# Shaping a minibinder against a cyanobacterial hydrogenase maturation protease

The target was a hydrogenase maturation protease from Cyanobacterium, and the binder was a helical miniprotein of 67 residues.

Target sequence: MIEIEKKPTLVIGYGNSLRSDDGIGQKIAIALSQLNLKNLTTIATHQLTPELVEKIIQFEQVIFIDAQINSEKIQITKIDNINSYPQQNWTHHLNPISLINLTNKLYNKFPQGWLITIPIKNTNFGEQISPEVQIMADNIINNLGKNFLN

Starting binder: MEEIIEKFRELAEKGKPKAAIPMLYDVFERNEDGSNEEYLELLDEALEKYGVDPDSPVAKNFRRALQ

Structure prediction before any mutation:
């Protein structure tokens, strides 16, 4: 992983675990938790919620892991420009950017944020992960595991 | 507004009244339901009934947004 520093970090893997590859963010978070890395705490959840602010403030860094359709490669995006983020309230679901903005508004904290997206194609009902998606997930698990070794 | 109140109290009764304030702030900013006074009443409930520190950043920042 380029530029992701080893420091107290919360990993939030999210997505719908009943829609095949769309659950890959949760599966990655669960796999990372099994590595017992002292600087990584993990949450696997269906969706981002405002209550997560109270967890996020306990860490210097937050990594969001999610699936992305219509993409061909793993993308790692730094969330570091609060002025580029909309403060609109017309969305019905939080995203990583709006959750970090909410954290900043309520606590005057701006933790270092990252979004890792995994390209997927299969979102049919089911729990099975495509082999190509699993290979990409294993890559992320290995790279974060090495980066955060005790 | 009734759904918002139910969610707030559910969180508060589970011992998470402080975490309920980010939820209230998010809903308030979306302008979907409720008056500022209704949100102030829920904030005061978190402080007075559930013991959230009125001097905490989350409480002060939300109160300021409601004024």
């Amino acid at each position: 992983m380029i530029e992701i520093e080893k420091k107290p970090t919360l990993v939030i893997g999210y997505g719908n675990s009943l829609r095949s590859d769309d659950g890959i963010g949760q599966k990655i978070a669960i796999a990372l938790s099994q590595l017992n890395l002292k600087n990584l705490t993990t949450i696997a959840t269906h969706q981002l919620t405002p209550e997560l602010v109270e967890k996020i403030i306990q860490f210097e860094q937050v990594i969001f892991i999610d699936a992305q359709i219509n993409s061909e490669k793993i993308q790692i995006t730094k969330i570091d420009n609060i002025n580029s983020y909309p403060q609109q309230n017309w969305t019905h679901h939080l995203n990583p950017i709006s959750l970090i903005n909410l954290t900043n508004k309520l606590y005057n904290k701006f933790p270092q944020g990252w979004l890792i997206t995994i390209p997927i194609k299969n979102t049919n009902f089911g729990e099975q992960i495509s082999p190509e998606v699993q290979i990409m997930a294993d890559n992320i698990i290995n790279n974060l595991g090495k980066n955060f070794l005790n | 507004m009734e759904e918002i109140i139910e969610k707030f109290r559910e969180l508060a009764e589970k011992g998470k009244p402080k975490a309920a304030i980010p939820m209230l702030y998010d809903v308030f900013e979306r302008n979907e339901d409720g008056s500022n006074e209704e949100y102030l009443e829920l904030l005061d409930e978190a402080l007075e009934k559930y013991g959230v520190d009125p001097d905490s950043p989350v409480a002060k920042n939300f109160r300021r947004a409601l004024q």

All structures and outcomes here came from prediction rather than measurement, and real binding may differ.

The starting design lay against the target mainly through helix 2. Binder P22 sat on target P50, V53 and L106, with M23 and D26 also against P50. Binder Y25 covered target L102, K105 and L106, E29 formed a salt bridge with K105, and R30 reached the loop at target T91 and H92. Binder L11, K18 and A19 lined the target's acidic E51 and E54. From helix 4, binder P57, V58 and N61 met the target around L106 and Y107.

Each trial was compared with the parent sequence, the best design up to that point.

## Trial 1

V to A at position 58 gave a large predicted improvement and was carried forward. Like the valine, binder A58 packed against target L106 and Y107 and made a backbone-to-backbone hydrogen bond with L106. The unchanged contacts did not explain the gain, though a methyl group may fit this close approach more easily, and alanine suits a helix better than branched valine.

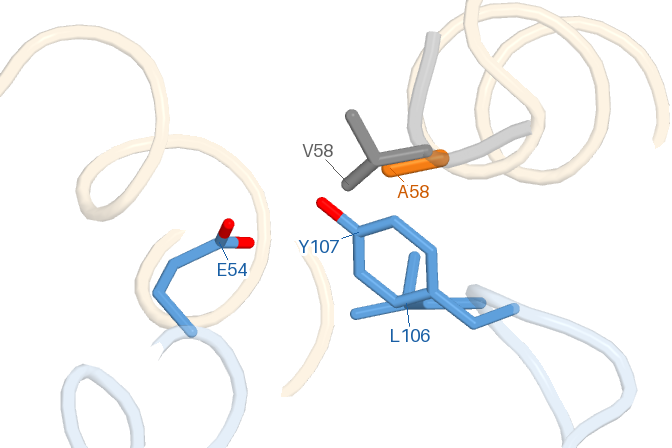
V to A at position 58 beside target L106 and Y107, with the old side chain gray, the new one orange and target residues blue. Only one of the repeated predictions is pictured each time, with dashes for its possible hydrogen bonds; the description keeps to bonds found in a majority of the models.

## Trial 2

Y to N at position 25 and E to H at position 29 sharply impaired predicted binding. No reliable pose emerged. In the parent, binder Y25 had spread its ring over target L102, K105 and L106, while E29 paired with K105. Asparagine offers little hydrophobic surface and histidine lacks the negative charge, so either could have been responsible.

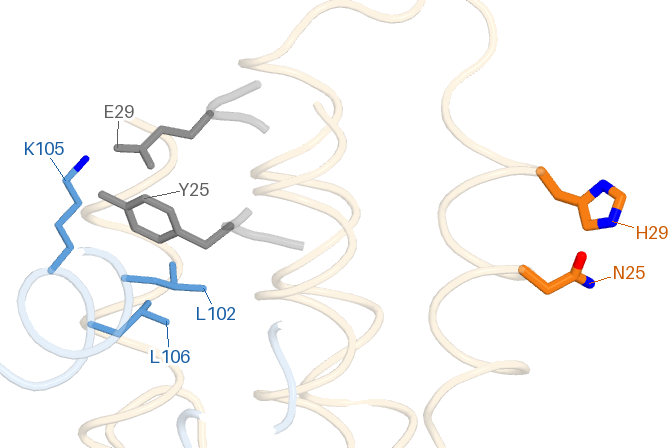
Y to N at position 25 and E to H at position 29, overlaid on the parent's pose near target L102, K105 and L106.

## Trial 3

With R to W at position 30, the modelled complex seemed far more loosely bound. Binder R30 had rested against target H92, but the variant could not be placed with confidence. A broad, rigid indole may be hard to accommodate beside this loop.

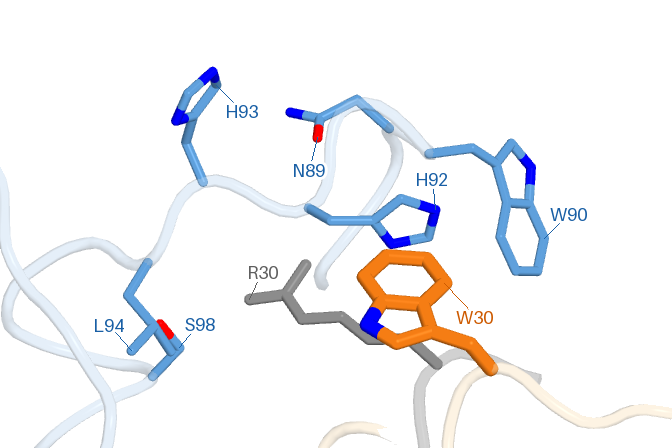
R to W at position 30, overlaid on the parent's pose near target W90, H92 and L94.

## Trial 4

Carrying K to Q at position 18, R to K at position 30 and A to G at position 58, the binder was predicted to attach much less firmly. Some contacts appeared: binder Q18 packed against target E54 and hydrogen-bonded to Y107, K30 traded H92 for a hydrogen bond to the T91 backbone, and D26 reached L102. Binder G58, however, lost the backbone bond to target L106 and only grazed L106 and Y107. The glycine was a plausible culprit, although it was not tested alone.

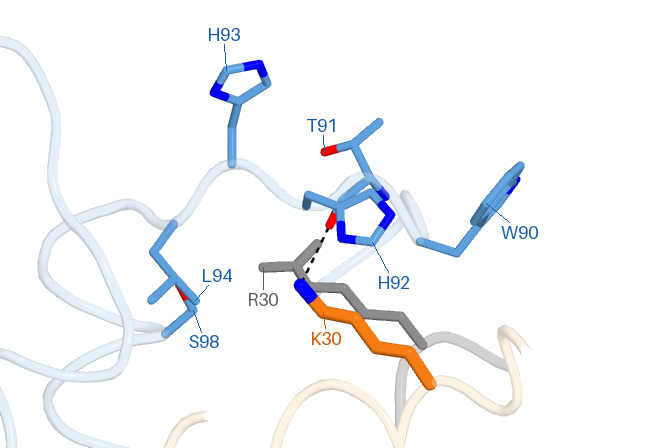
R to K at position 30 beside target T91 and H92.

## Trial 5

E to P at position 29 amounted to a severe downgrade in predicted binding. The model found no convincing arrangement for the complex. Proline removed the carboxylate that had paired with target K105, and it also lacks the backbone NH that a helix needs, so the cost may have been both electrostatic and structural.

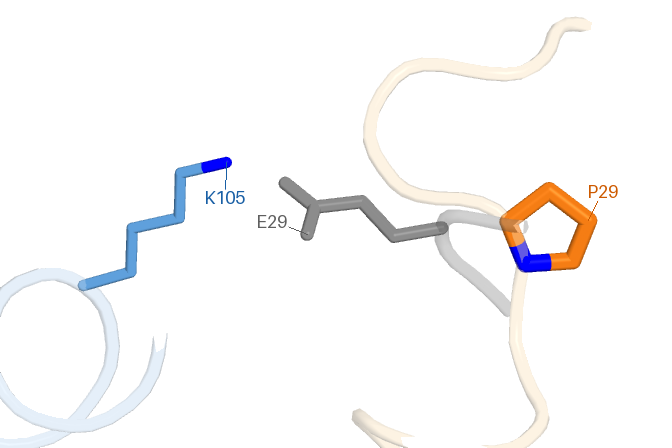
E to P at position 29, overlaid on the parent's pose near target K105.

## Trial 6

I to L at position 21, D to N at position 26 and R to L at position 30 were together a major predicted setback. In the parent, binder I21 had brushed target L106, D26 had lain against P50, and R30 against H92. The variant's placement was too uncertain to show which change mattered.

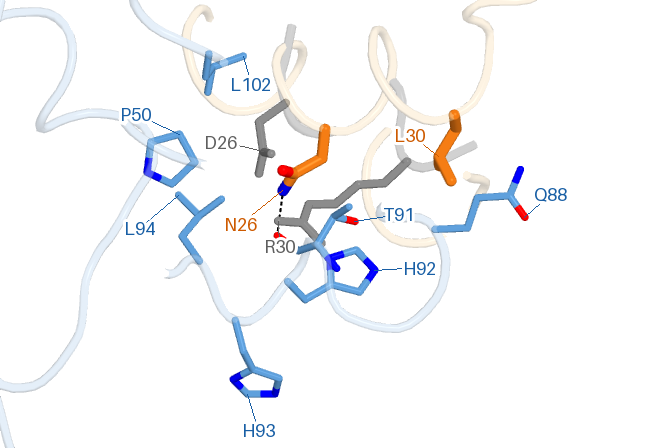
D to N at position 26 and R to L at position 30 near target P50, H92 and L94.

## Trial 7

D to Y at position 26 and R to L at position 30 improved predicted binding, and both entered the parent sequence. Binder Y26 kept the contact with target P50 and extended to Q87, W90 and L94, while L30 left H92 for Q87, N89 and W90. An aromatic ring probably suited this largely nonpolar patch better than a short carboxylate. L30 had also been present in trial 6, so its effect could not be judged apart from its companions.

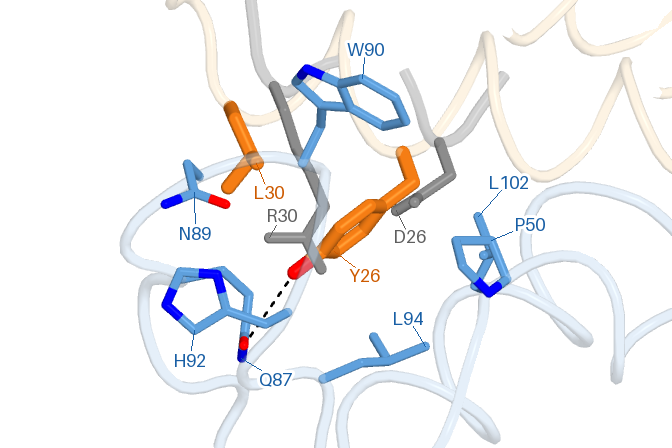
D to Y at position 26 and R to L at position 30 among target P50, Q87, N89, W90 and L94.

## Trial 8

With P to A at position 22, the modelled complex seemed more loosely bound. The binder's proline ring had nestled against target P50, V53, E54 and L106, whereas alanine only skimmed P50, V53, L102 and L106. In this parent, the smaller side chain apparently left the hydrophobic patch underfilled.

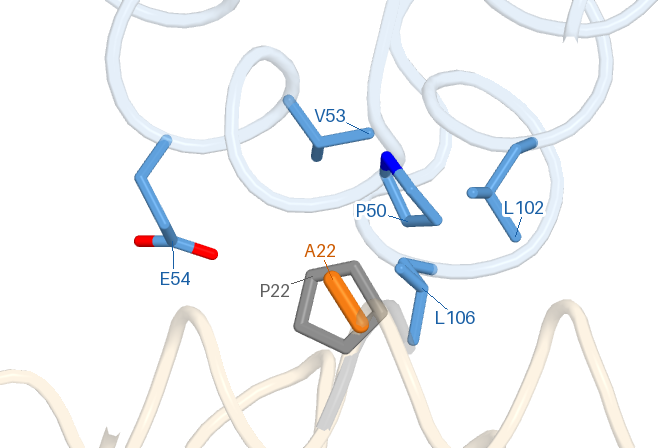
P to A at position 22 facing target P50, V53, E54 and L106.

## Trial 9

Carrying P to L at position 22, Y to D at position 26 and N to D at position 31, the binder was expected to hold far less firmly. It had no dependable pose. Leucine may have crowded the spot by target V53 and L106, and aspartate gave up the ring that had reached W90 and L94. Binder N31, in a loop, had made no lasting target contact.

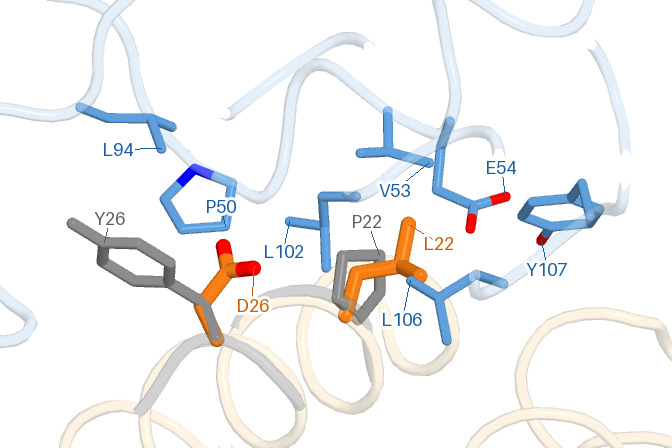
P to L at position 22 and Y to D at position 26, overlaid on the parent's pose near target P50, V53, L94 and L106.

## Trial 10

L to E at position 11 and Y to N at position 26 proved a steep downgrade in the prediction. Binder L11 had packed against target E51, but glutamate made no stable contact, perhaps because like charges repelled. Binder N26 retained only target P50, losing Q87, W90 and L94, and L30 also lost W90. The interface had thinned at both ends.

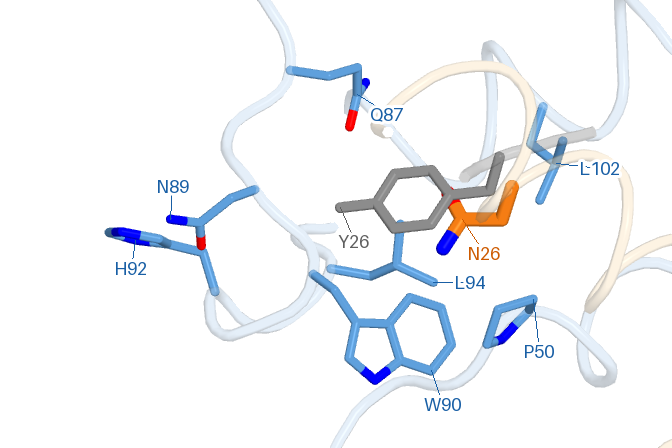
Y to N at position 26 near target P50, Q87, W90 and L94.

## Trial 11

P to Y at position 22 and A to W at position 58 brought a large predicted setback. No trustworthy complex was obtained. Both mutations put big aromatic rings where compact binder residues had sat directly against target L106, so crowding was a reasonable explanation, at either site or both.

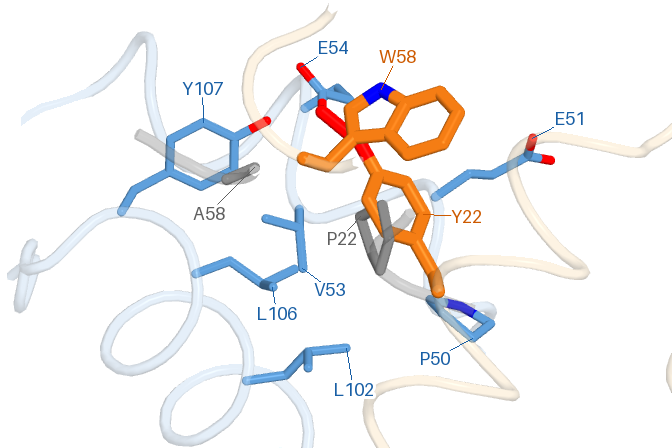
P to Y at position 22 and A to W at position 58, overlaid on the parent's pose near target V53, L106 and Y107.

## Trial 12

M to F at position 23, L to A at position 24 and L to Q at position 30 strengthened predicted binding, and all were kept. Binder M23 had made only glancing contact with target P50, whereas F23 packed against P50 and E51. Binder Q30 exchanged packing on target Q87, N89 and W90 for a hydrogen bond to the T91 backbone. Position 24 stayed off the interface.

Nearby, binder K7 replaced L11 against target E51, and A19 gained E54. The ring lying on a proline and the amide meeting exposed backbone both made chemical sense, but their contributions could not be separated.

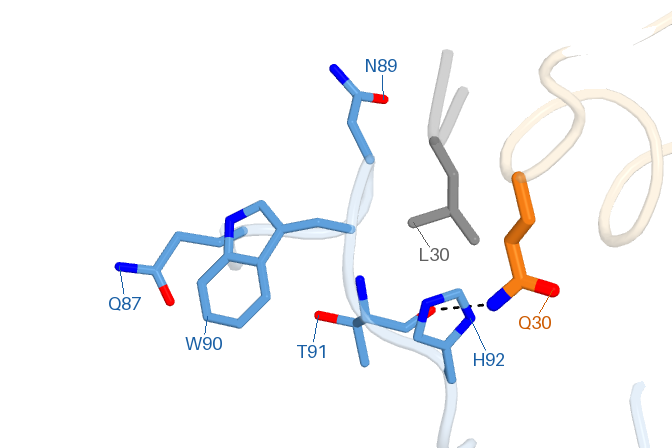
L to Q at position 30 beside target Q87, N89, W90 and T91.

## Trial 13

With F to L at position 23 and A to G at position 58, the predicted complex seemed much looser. Binder L23 preserved the contacts with target P50 and E51, and I21 gained L106. As in trial 4, binder G58 lost the backbone hydrogen bond and most of its packing against target L106 and Y107. The repetition suggested that this site needed a small side chain and a well-ordered backbone.

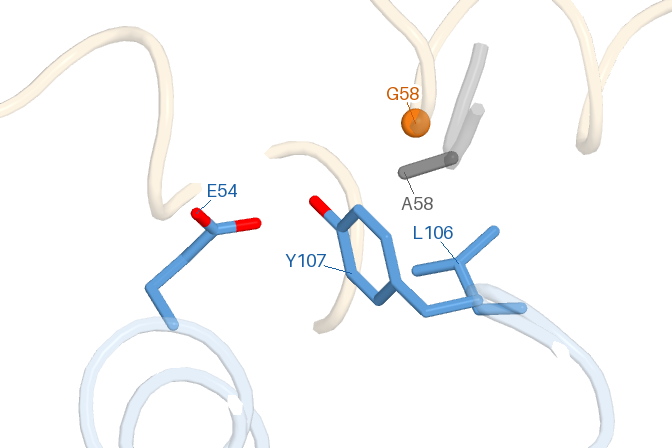
A to G at position 58 beside target L106 and Y107.

## Trial 14

Carrying F to Y at position 23, Y to H at position 26 and F to Y at position 62, the binder was predicted to attach far more weakly. The contacts did not account for this. Binder Y23 still met target P50 and E51, H26 met P50 and L94 as the parent's tyrosine had, and Y62 still grazed L106. Each new ring was more polar, which may have made burial more costly.

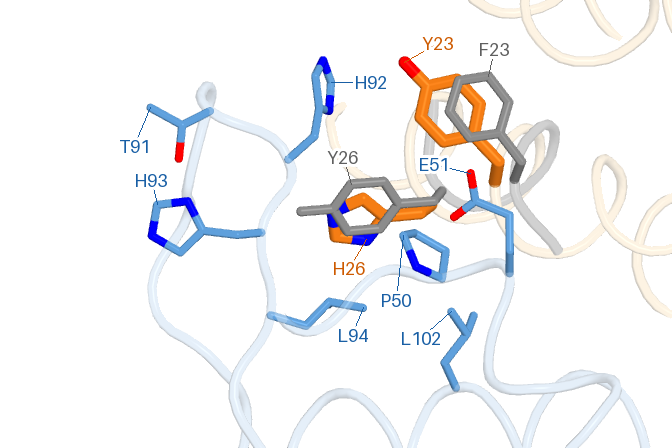
F to Y at position 23 and Y to H at position 26 near target P50, E51 and L94.

## Trial 15

K to R at position 16, P to A at position 22 and L to N at position 40 were an upgrade to predicted binding and formed the new parent sequence. Binder K16, in a loop, had made no persistent contact, but R16 packed against target E54 and formed a salt bridge with it. Binder A22 kept only target V53, and position 40 remained away from the target.

The surrounding contacts shifted too. Binder Y26 gained target L102, N61 hydrogen-bonded to the K105 backbone, and L11 returned to E51. Binder K7 and F23 lost their packing on target E51, and K18 lost E54. Since A22 alone had been unfavorable in trial 8, the new salt bridge or this repacking may have compensated for it.

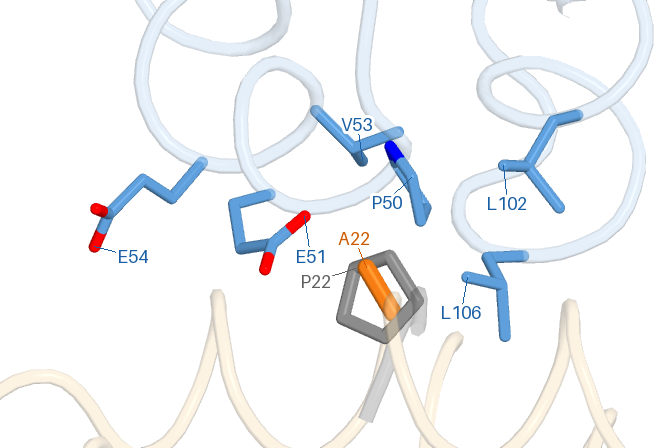
P to A at position 22 facing target P50, V53, E54 and L106.

## Trial 16

A to R at position 19, A to V at position 22 and E to I at position 29 added up to a heavy predicted setback. Binder R19 packed against target E51 and E54 as alanine had, and V22 broadened its contacts to P50, V53, E54 and L106. But binder I29 gave up the salt bridge with target K105 for faint contact with W90 and L102. Binder R16 also lost target E54, and N61 lost a hydrogen bond to N108. The extra packing apparently could not offset the lost polar interactions.

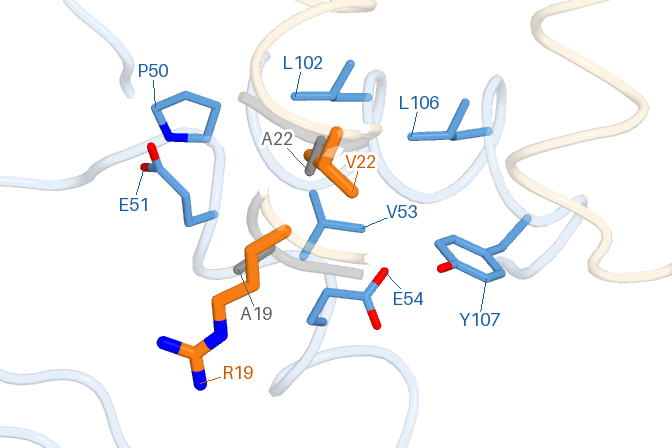
A to R at position 19 and A to V at position 22 near target P50, E51, V53 and E54.

## What the target favors

The best design came from trial 15. It had a confidently modelled interface and was predicted to bind far better than the start.

Final binder: MEEIIEKFRELAEKGRPKAAIAFAYYVFEQNEDGSNEEYNELLDEALEKYGVDPDSPAAKNFRRALQ

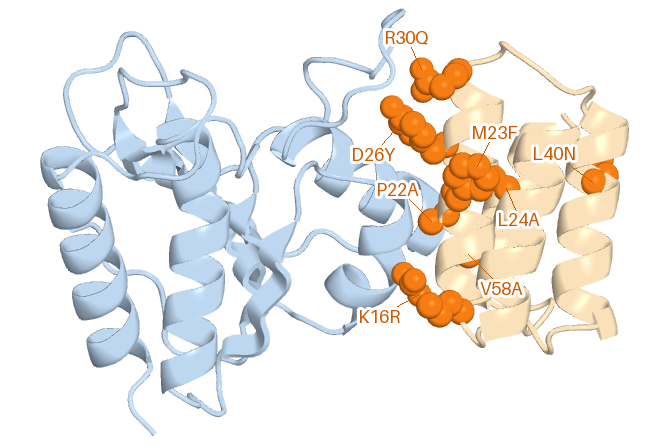
The whole final complex, with the target pale blue, the binder pale orange and side chains that differ from the start shown as orange spheres.

The predictions favored an aromatic face on binder helix 2. F23 lay on target P50, and Y25 covered L102, K105 and L106. Y26 packed against target P50, L94 and L102 while hydrogen-bonding to the H92 backbone.

Close approaches favored compact residues. Alanine did best at binder position 58, keeping the backbone bond to target L106, with P57 against Y107 and N61 hydrogen-bonding to K105, L106 and N108. Binder position 22 accepted proline or, in the right company, alanine, while A19 sat against target E51 and E54.

Complementary charges framed this core: binder K7 paired with target E51, R16 with E54, and E29 with K105. Binder L11 added packing against target E51.

The predictions argued against tryptophan at binder position 30 and proline at 29. Mutations tested only in combination also cautioned against glycine or tryptophan at 58, larger residues at 22, an acid at 11, losing the acid at 29, and replacing the tyrosines at 25 and 26 with smaller polar side chains.